Biochemist: The target is a pyridoxamine 5'-phosphate oxidase family protein from the Terrabacteria group.

Target sequence: MDYRKEFERMMESQTEMALATAVDGMPNVRIINFYYDSDKKTLYFTSFADNQKVREVEKNPNIAFTTITTNGEEHVRVKNGIVRKSSLSVEEVKEKFLKKMPEYIMSIPDVLPSLILFEITFDHADVVIDFEHMDRIAL

Starting minibinder sequence: SPRAEIERHAQRNLPLIAHLTDGGAEKFFESLARRAQASVDAERYADAFYVEVLMRMVVNQMTKSAPNRARMRAVVDQLEARVDPEVDAHGGR

A model of the two together, with the target as the first chain:
Amino acid sequence: MDYRKEFERMMESQTEMALATAVDGMPNVRIINFYYDSDKKTLYFTSFADNQKVREVEKNPNIAFTTITTNGEEHVRVKNGIVRKSSLSVEEVKEKFLKKMPEYIMSIPDVLPSLILFEITFDHADVVIDFEHMDRIAL
Amino acid sequence: SPRAEIERHAQRNLPLIAHLTDGGAEKFFESLARRAQASVDAERYADAFYVEVLMRMVVNQMTKSAPNRARMRAVVDQLEARVDPEVDAHGGR
Repeated sequence: MDYRKEFERMMESQTEMALATAVDGMPNVRIINFYYDSDKKTLYFTSFADNQKVREVEKNPNIAFTTITTNGEEHVRVKNGIVRKSSLSVEEVKEKFLKKMPEYIMSIPDVLPSLILFEITFDHADVVIDFEHMDRIAL
Repeated sequence: SPRAEIERHAQRNLPLIAHLTDGGAEKFFESLARRAQASVDAERYADAFYVEVLMRMVVNQMTKSAPNRARMRAVVDQLEARVDPEVDAHGGR
């Protein structure tokens, strides 16, 4: 089992994750859509600027996530991720997002100025395929 | 069906839409309304229907007592009356 290839396959095919944040010991969690760039080893997501998670990540960039499976029980879990505002514009990543998620809201040009682009990086990921196949990978 | 497929595609945006503030919802709704009207003007009813579903999700997630919610819902209802018959008859072709 090549768990790095399985990681890349799941990050390409899965579009939703549960993103966990914390401020002053108080957790919060929500589902977000994401795009993962394997070459840059960077996960991208967008948010509207007035969303609570934007204020939370500004105060504490430490996050965790689990992807939401679309097939059986397979998922990716990251316990120690770092989020930051991207230096890229939403326009610069739009085509890659839409290639993965053609129905994503970025297809509506009037929306783009309202979105903030965030990046998540992480050193390790737990890769779960099924009850017999699980491992942690270094990135 | 074409209708159900378009609905499923639009609804995949729920994670982004479900947590808008009421003020953010109003601003975003204005952008969607312009896009929907442009799609209707071009007789692209499948595209208009996709945007209509987004607009309804925006309204549905707003605080029920928000001052503009009822007016925005009426806009979506008017769009539905124009768009849905075309999608039901022709798939929005």

Structural biologist: All structures and binding outcomes here are computed predictions, not experimental measurements.

Biochemist: What does Leu16→Val do in the binder's first helix?

Structural biologist: Predicted affinity is higher, and this variant becomes the reference. Leucine touches target Phe48, Ile105 and Leu115; valine keeps Phe48 and Ile105 but exchanges Leu115 for Tyr104. The shorter side chain may fit this hydrophobic patch more comfortably. Elsewhere, binder Arg35 gains a salt bridge to target Asp110, while binder His19 loses a backbone hydrogen bond to target Asn51.

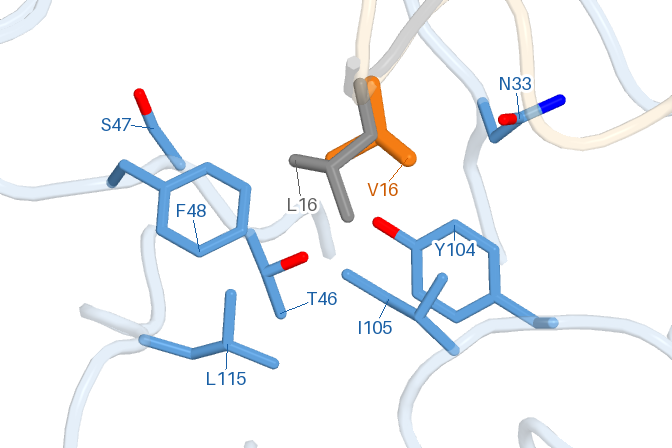
Leu16→Val near target Phe48, Tyr104, Ile105 and Leu115, with the old side chain gray, the new one orange and target residues blue. These views use one predicted model apiece and draw its polar contacts as dashes; the text goes by what most predictions agree on, which may be fewer bonds.

Biochemist: And Ser31→Ile, in the second helix?

Structural biologist: It is predicted to be beneficial and is carried forward. Serine hydrogen-bonds to the backbone of target Asp110, whereas isoleucine simply rests against that residue. Binder Arg34 and Arg35 also lose their salt bridges to it. The contacts don't explain the gain, though extra nonpolar surface may help.

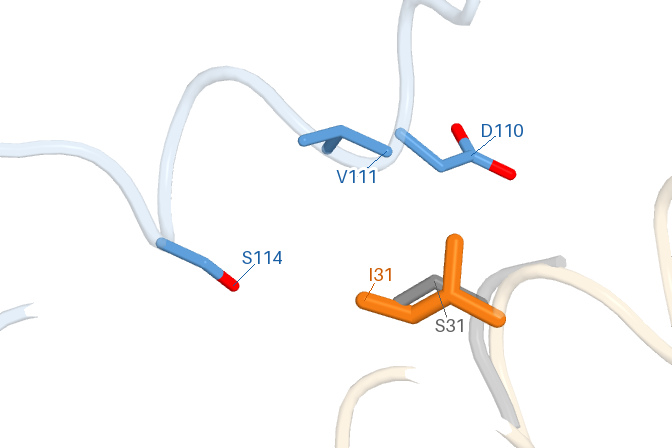
Ser31→Ile beside target Asp110, Val111 and Ser114.

Biochemist: What if Val16→Leu restores the leucine on this background?

Structural biologist: Predicted affinity is lower, so valine stays. Leucine again reaches target Leu115 in place of Tyr104, supporting the idea that a compact residue fits better.

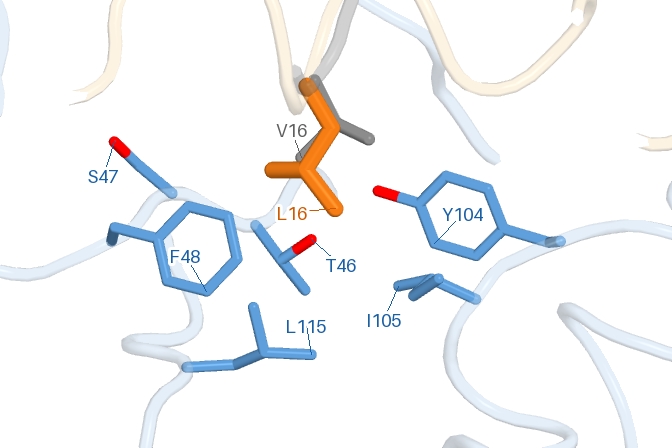
Val16→Leu with target Phe48, Tyr104, Ile105 and Leu115.

Biochemist: How does an aromatic ring fare there, with Val16→Tyr?

Structural biologist: It is predicted to be strongly deleterious. The binder can no longer be placed reliably, so there are no new contacts to read. Tyrosine is probably too bulky for valine's place against target Phe48, Tyr104 and Ile105.

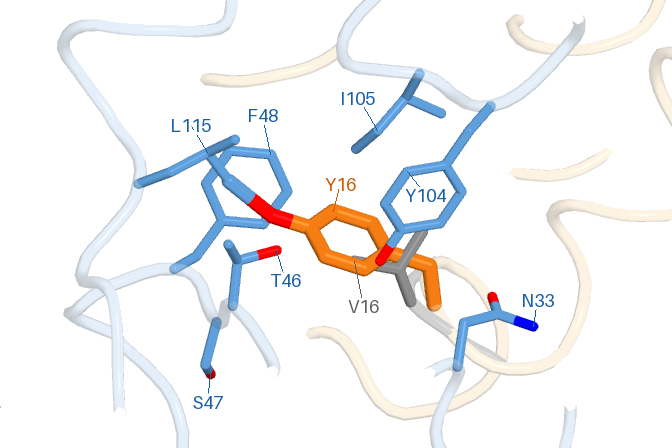
Val16→Tyr with target Phe48, Tyr104 and Ile105.

Biochemist: What about Arg12→Glu + Pro15→Asp + His19→Glu, in the first helix and the following loop?

Structural biologist: Predicted affinity is far lower, and no trustworthy complex emerges. In the reference, binder Arg12 forms a salt bridge with target Glu103, and binder Pro15 lies against target Glu16, Ile31, Ile32 and Asn33. The added acids may be repelled by those glutamates, but no single substitution can be blamed.

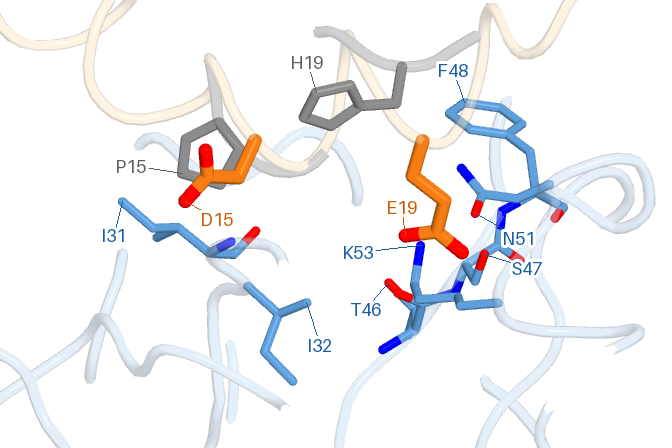
Pro15→Asp + His19→Glu laid onto the reference pose, with target Ile31, Ile32, Phe48 and Asn51.

Biochemist: And Arg12→Tyr alone?

Structural biologist: That is predicted to be deleterious. Tyrosine hydrogen-bonds to target Thr15 and touches Met101 and Glu103, but the salt bridge is gone. Binder Val16 also loses target Tyr104, and binder Pro15 loses target Glu16. The new contacts apparently fail to compensate.

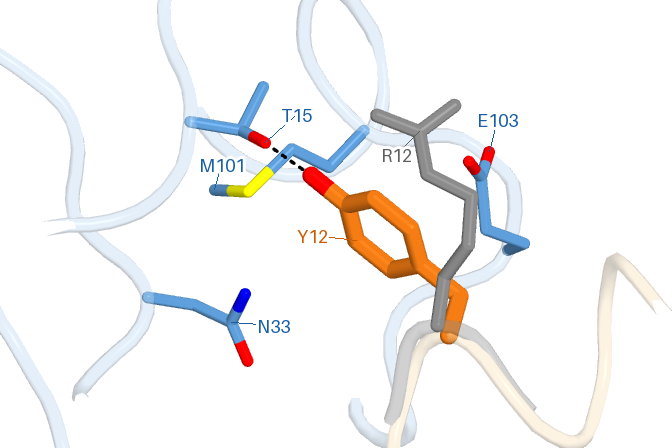
Arg12→Tyr among target Thr15, Asn33, Met101 and Glu103.

Biochemist: What happens with Ile31→Pro?

Structural biologist: Predicted affinity is much lower. Both residues touch target Asp110, so the contacts offer no explanation. Proline lacks the backbone NH needed within a helix and probably destabilizes the binder's second helix.

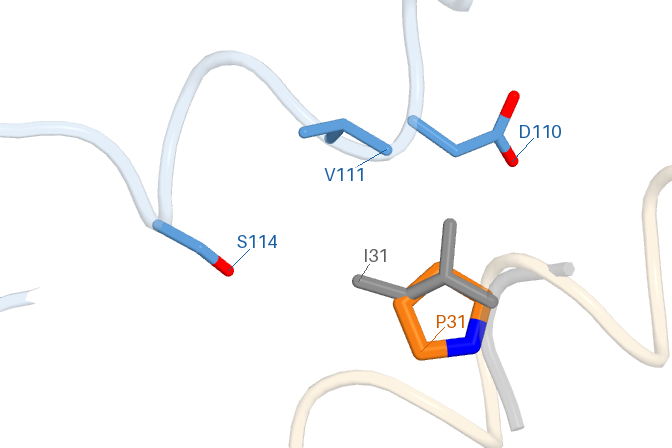
Ile31→Pro beside target Asp110, Val111 and Ser114.

Biochemist: How about His19→Met + Phe28→Trp + Tyr50→Asn, spanning the loop and the second and third helices?

Structural biologist: The combination is predicted to be strongly deleterious, leaving the binding mode uncertain. In the reference, binder Phe28 nestles against target Phe48, Ile105 and Val111, while binder Tyr50 hydrogen-bonds to the backbone of target Glu103. Tryptophan may crowd its site and asparagine may fall short, but their effects can't be separated from the methionine's.

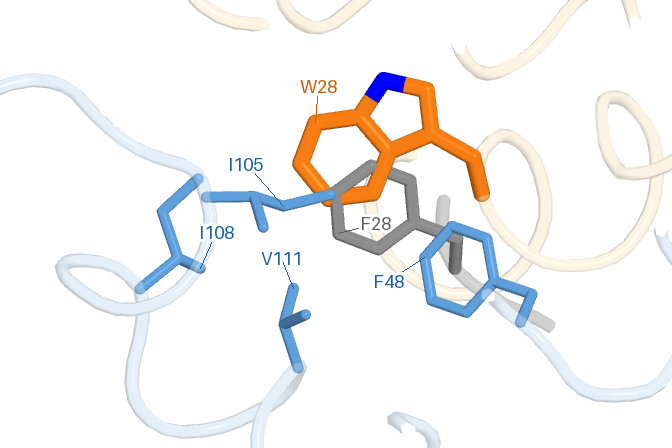
Phe28→Trp with target Phe48, Ile105, Ile108 and Val111.

Biochemist: What does Leu20→Tyr do in the loop?

Structural biologist: It is predicted to be neutral, and the reference keeps leucine, which touches target Phe48. Tyrosine reaches further, hydrogen-bonding to target Thr46 and Tyr104. However, the binder shifts, and its Arg12 and Asn13 lose their salt bridge and hydrogen bond to target Glu103. Gains and losses seem to cancel.

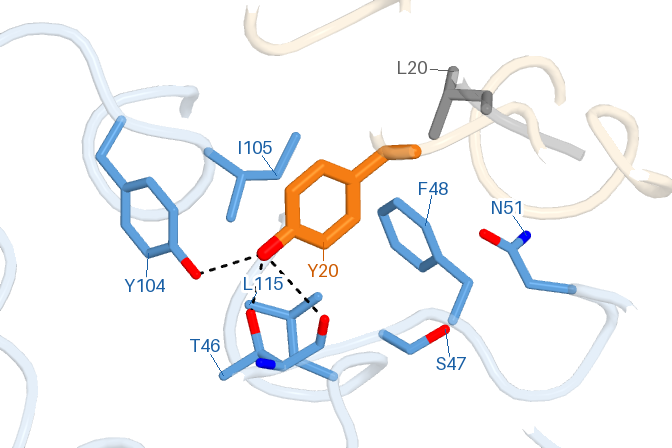
Leu20→Tyr with target Thr46, Phe48 and Tyr104, the old binder laid onto the new pose.

Biochemist: And Arg12→Ser + Phe28→Leu + Ile31→Val, across the first two helices?

Structural biologist: Predicted affinity is higher, and all three enter the reference. Ser12 gives up the salt bridge to target Glu103, Leu28 retains only target Phe48, and Val31 touches target Val111 as well as Asp110. Meanwhile, binder Ile17 meets target Ile105. Target Asp50 trades its earlier hydrogen bonds for a backbone-to-backbone bond with binder Thr21 and a salt bridge with binder Lys27. Smaller side chains may let the binder settle differently, though none can be credited alone.

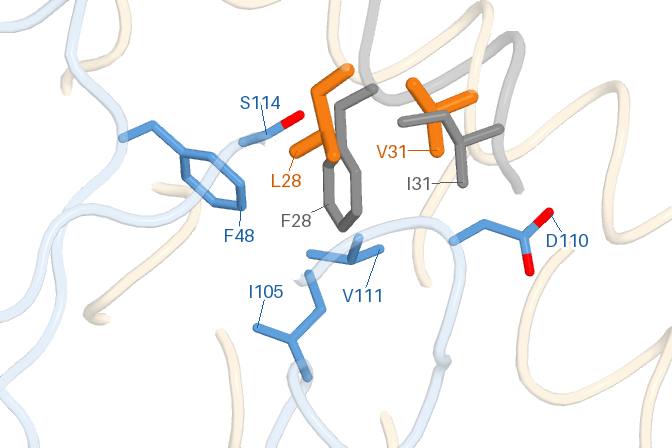
Phe28→Leu + Ile31→Val with target Phe48, Ile105, Asp110 and Val111.

Biochemist: What about Leu32→Gln, in the second helix?

Structural biologist: Predicted affinity is far lower, with no dependable bound arrangement. Leucine only grazes target Ile108 and Val111, so direct contact hardly accounts for this. It may support the binder's own hydrophobic packing, which glutamine would disturb.

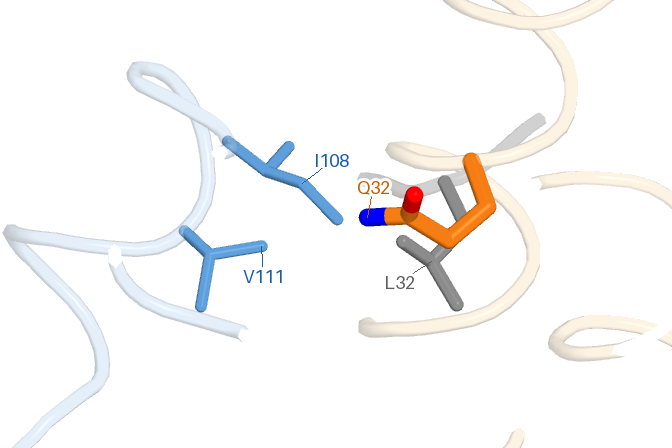
Leu32→Gln near target Ile108 and Val111.

Biochemist: In the first helix, how does Asn13→Ser fare?

Structural biologist: It is predicted to be deleterious. Asparagine hydrogen-bonds to the target backbone at Glu103 and Ile105. Serine keeps only the Ile105 bond, probably being too short to bridge both. Binder Leu54 also loses contact with target Ile105.

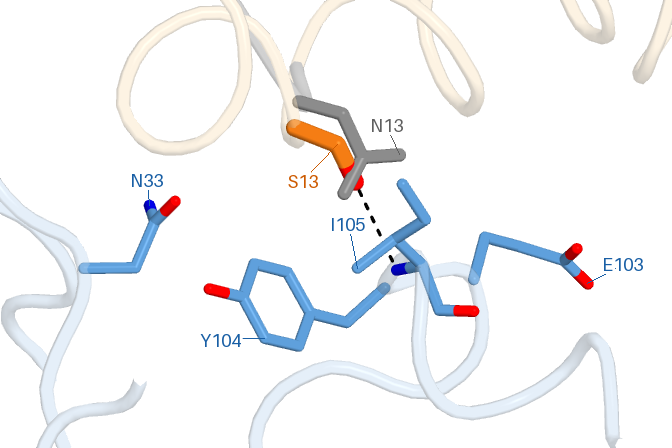
Asn13→Ser with target Glu103, Tyr104 and Ile105.

Biochemist: And Asn13→Asp?

Structural biologist: Here predicted affinity is much lower. Aspartate still touches target Tyr104 and bonds to Ile105, but loses the Glu103 backbone bond. It has asparagine's shape without the hydrogen-bond donor, and a negative charge near a backbone carbonyl could explain why it fares worse than serine.

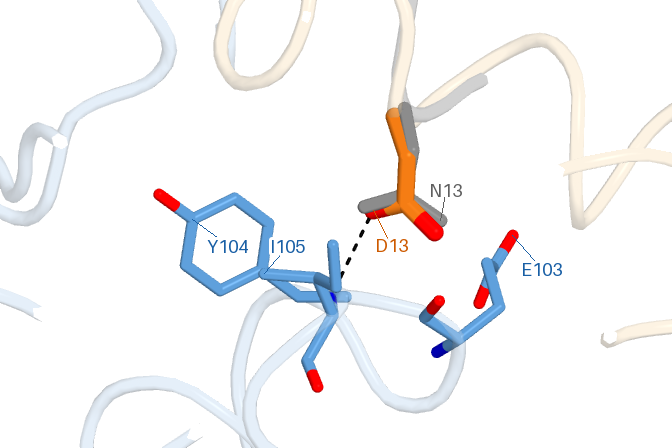
Asn13→Asp with target Glu103, Tyr104 and Ile105.

Biochemist: What comes of Ser12→Arg + Asn13→Leu + Val16→Leu?

Structural biologist: Together they are predicted to be strongly deleterious. Arg12 doesn't recover its salt bridge, Leu13 cannot make asparagine's bonds to the target backbone, and Leu16 loses target Tyr104. Binder Ile17 and Leu54 also part from target Ile105. Leucine at 16 is unfavorable alone on an earlier background, and the missing hydrogen bonds probably add to the cost.

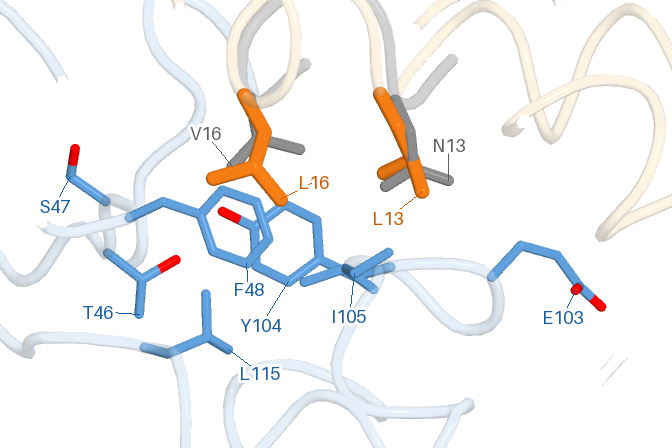
Asn13→Leu + Val16→Leu with target Phe48, Glu103, Tyr104 and Ile105.

Biochemist: What about a polar residue at 16, with Val16→Gln?

Structural biologist: Predicted affinity is lower. Glutamine hydrogen-bonds to target Thr46 and Tyr104 but gives up valine's contacts with Phe48 and Ile105. Nonpolar packing seems worth more here than the added bonds.

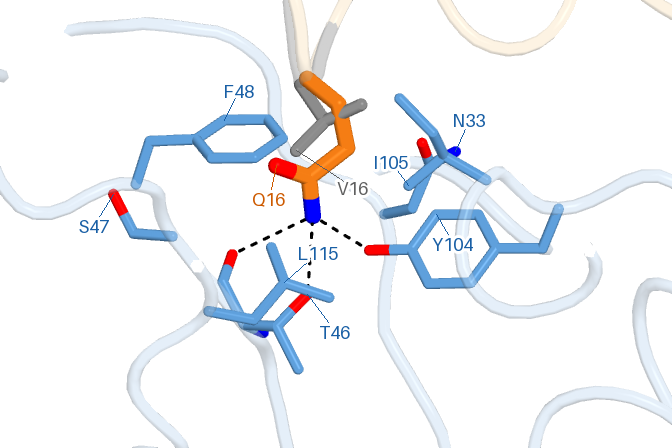
Val16→Gln with target Thr46, Phe48, Tyr104 and Ile105.

Biochemist: And Val51→Arg, in the third helix?

Structural biologist: This substitution is predicted to be strongly deleterious. Valine just brushes target Ile108, and arginine finds no consistent partner on the target. Yet binder Lys27 loses its salt bridge to target Asp50, and binder Arg35 leaves target Ile108. These indirect changes suggest that the long, charged side chain disturbs how the binder's helices sit together.

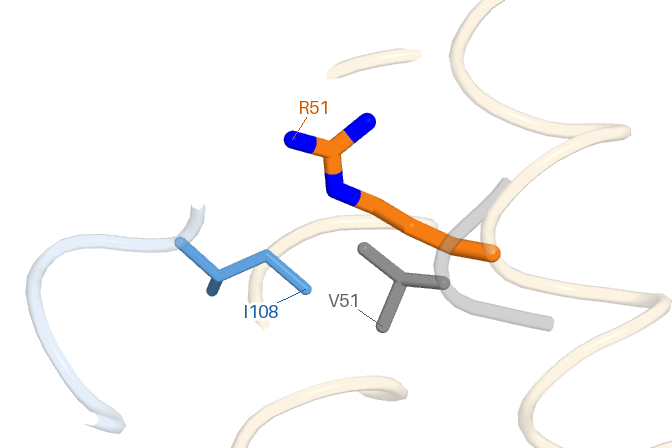
Val51→Arg near target Ile108.

Biochemist: How does Val16→Leu + Ile17→Val + Val31→Gln compare?

Structural biologist: Its predicted affinity is far lower. Leu16 adds target Leu115 to its contacts, but the shortened Val17 scarcely reaches target Ile105, and Gln31 swaps packing against target Asp110 and Val111 for a hydrogen bond to Ser114. A poorer hydrophobic fit is plausible, with each substitution's share unknown.

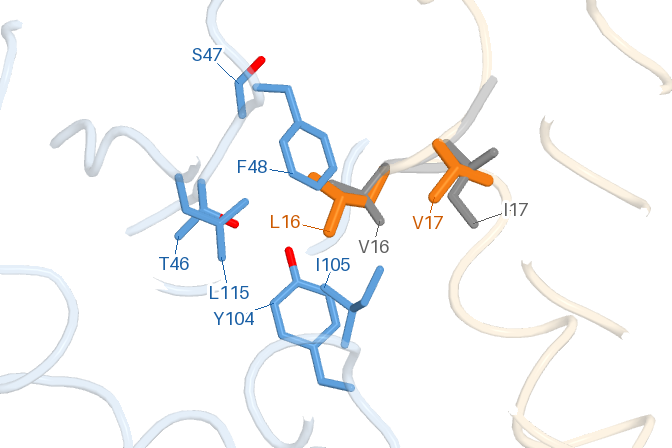
Val16→Leu + Ile17→Val with target Phe48, Tyr104, Ile105 and Leu115.

Biochemist: What about Ser12→Lys + Asn13→Gln + Arg35→Gln, in the first two helices?

Structural biologist: The variant is predicted to be deleterious. Lys12 hardly engages the target. Gln13 preserves the backbone hydrogen bonds but no longer packs against target Ile105, and Gln35 keeps target Ile108 while losing the salt bridge to Asp110. Either loss could contribute.

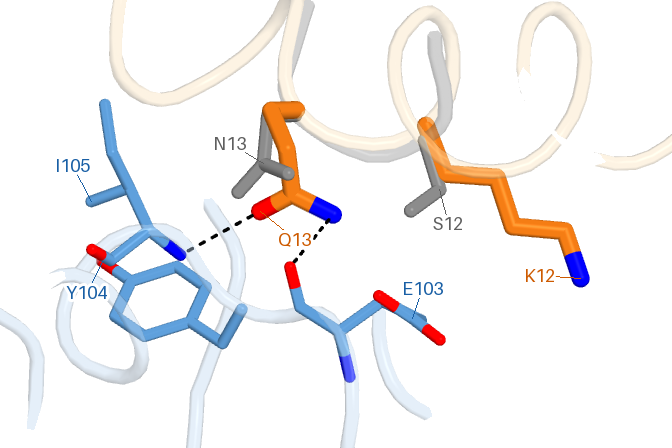
Ser12→Lys + Asn13→Gln with target Glu103, Tyr104 and Ile105.

Biochemist: And His9→Leu + Ser12→Arg + Asn13→Leu, all in the first helix?

Structural biologist: Predicted affinity is much lower. Leu9 touches target Glu103 as histidine does, and Arg12 makes only glancing contact. Leu13 again forfeits the backbone hydrogen bonds, while binder Ile17 and Leu54 lose target Ile105. This agrees with the single substitutions at 13, although it doesn't isolate that position.

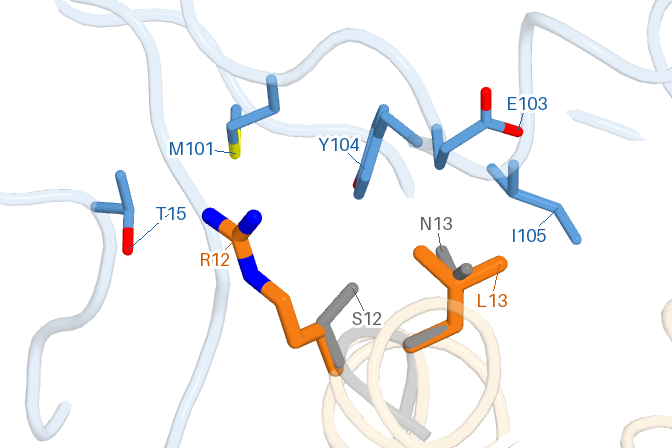
Ser12→Arg + Asn13→Leu with target Thr15, Glu103, Tyr104 and Ile105.

Biochemist: Which design comes out best overall?

Structural biologist: The reference carrying Arg12→Ser + Leu16→Val + Phe28→Leu + Ser31→Val relative to the start. Its predicted affinity is far higher than the starting design's, and its interface is modelled with confidence.

Its sequence: SPRAEIERHAQSNLPVIAHLTDGGAEKLFEVLARRAQASVDAERYADAFYVEVLMRMVVNQMTKSAPNRARMRAVVDQLEARVDPEVDAHGGR

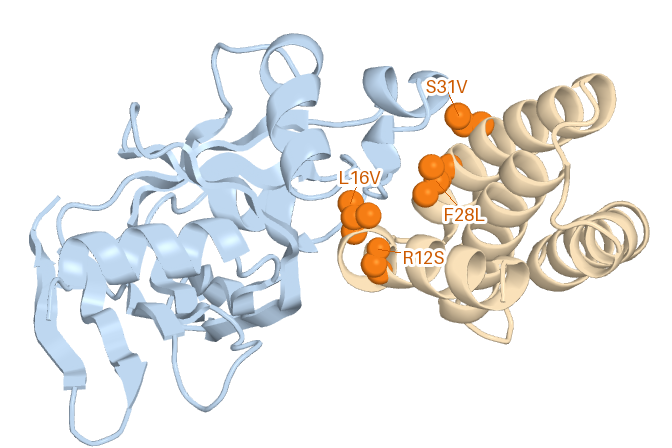
The whole final complex, with the target pale blue, the binder pale orange and side chains that differ from the start as orange spheres.

Biochemist: So what does this target want from a binder?

Structural biologist: The predictions favor compact hydrophobic side chains around target Phe48, Tyr104 and Ile105, beside a precise polar anchor. That anchor is binder Asn13, whose neutral amide bridges the target backbone at Glu103 and Ile105. Valine is the best residue tried at binder position 16, with Ile17, Leu20, Leu28 and Leu54 completing the nonpolar surface.

Around this center, they favor valine or isoleucine at binder position 31, against target Asp110. In the best design, binder Lys27 and Arg35 pair with target Asp50 and Asp110, binder Thr21 and Tyr50 bond to the target backbone, and binder Pro15 rests on target Ile31, Ile32 and Asn33, though none of these binder positions is varied alone.

The predictions disfavor replacing the binder's Asn13, putting larger or polar residues at 16, clustering acids at 12, 15 and 19, and placing proline at 31. They also favor keeping binder positions 32 and 51 hydrophobic, even though these scarcely meet the target. Extra hydrogen bonds bring no predicted gain in these variants when they displace existing packing or anchoring contacts.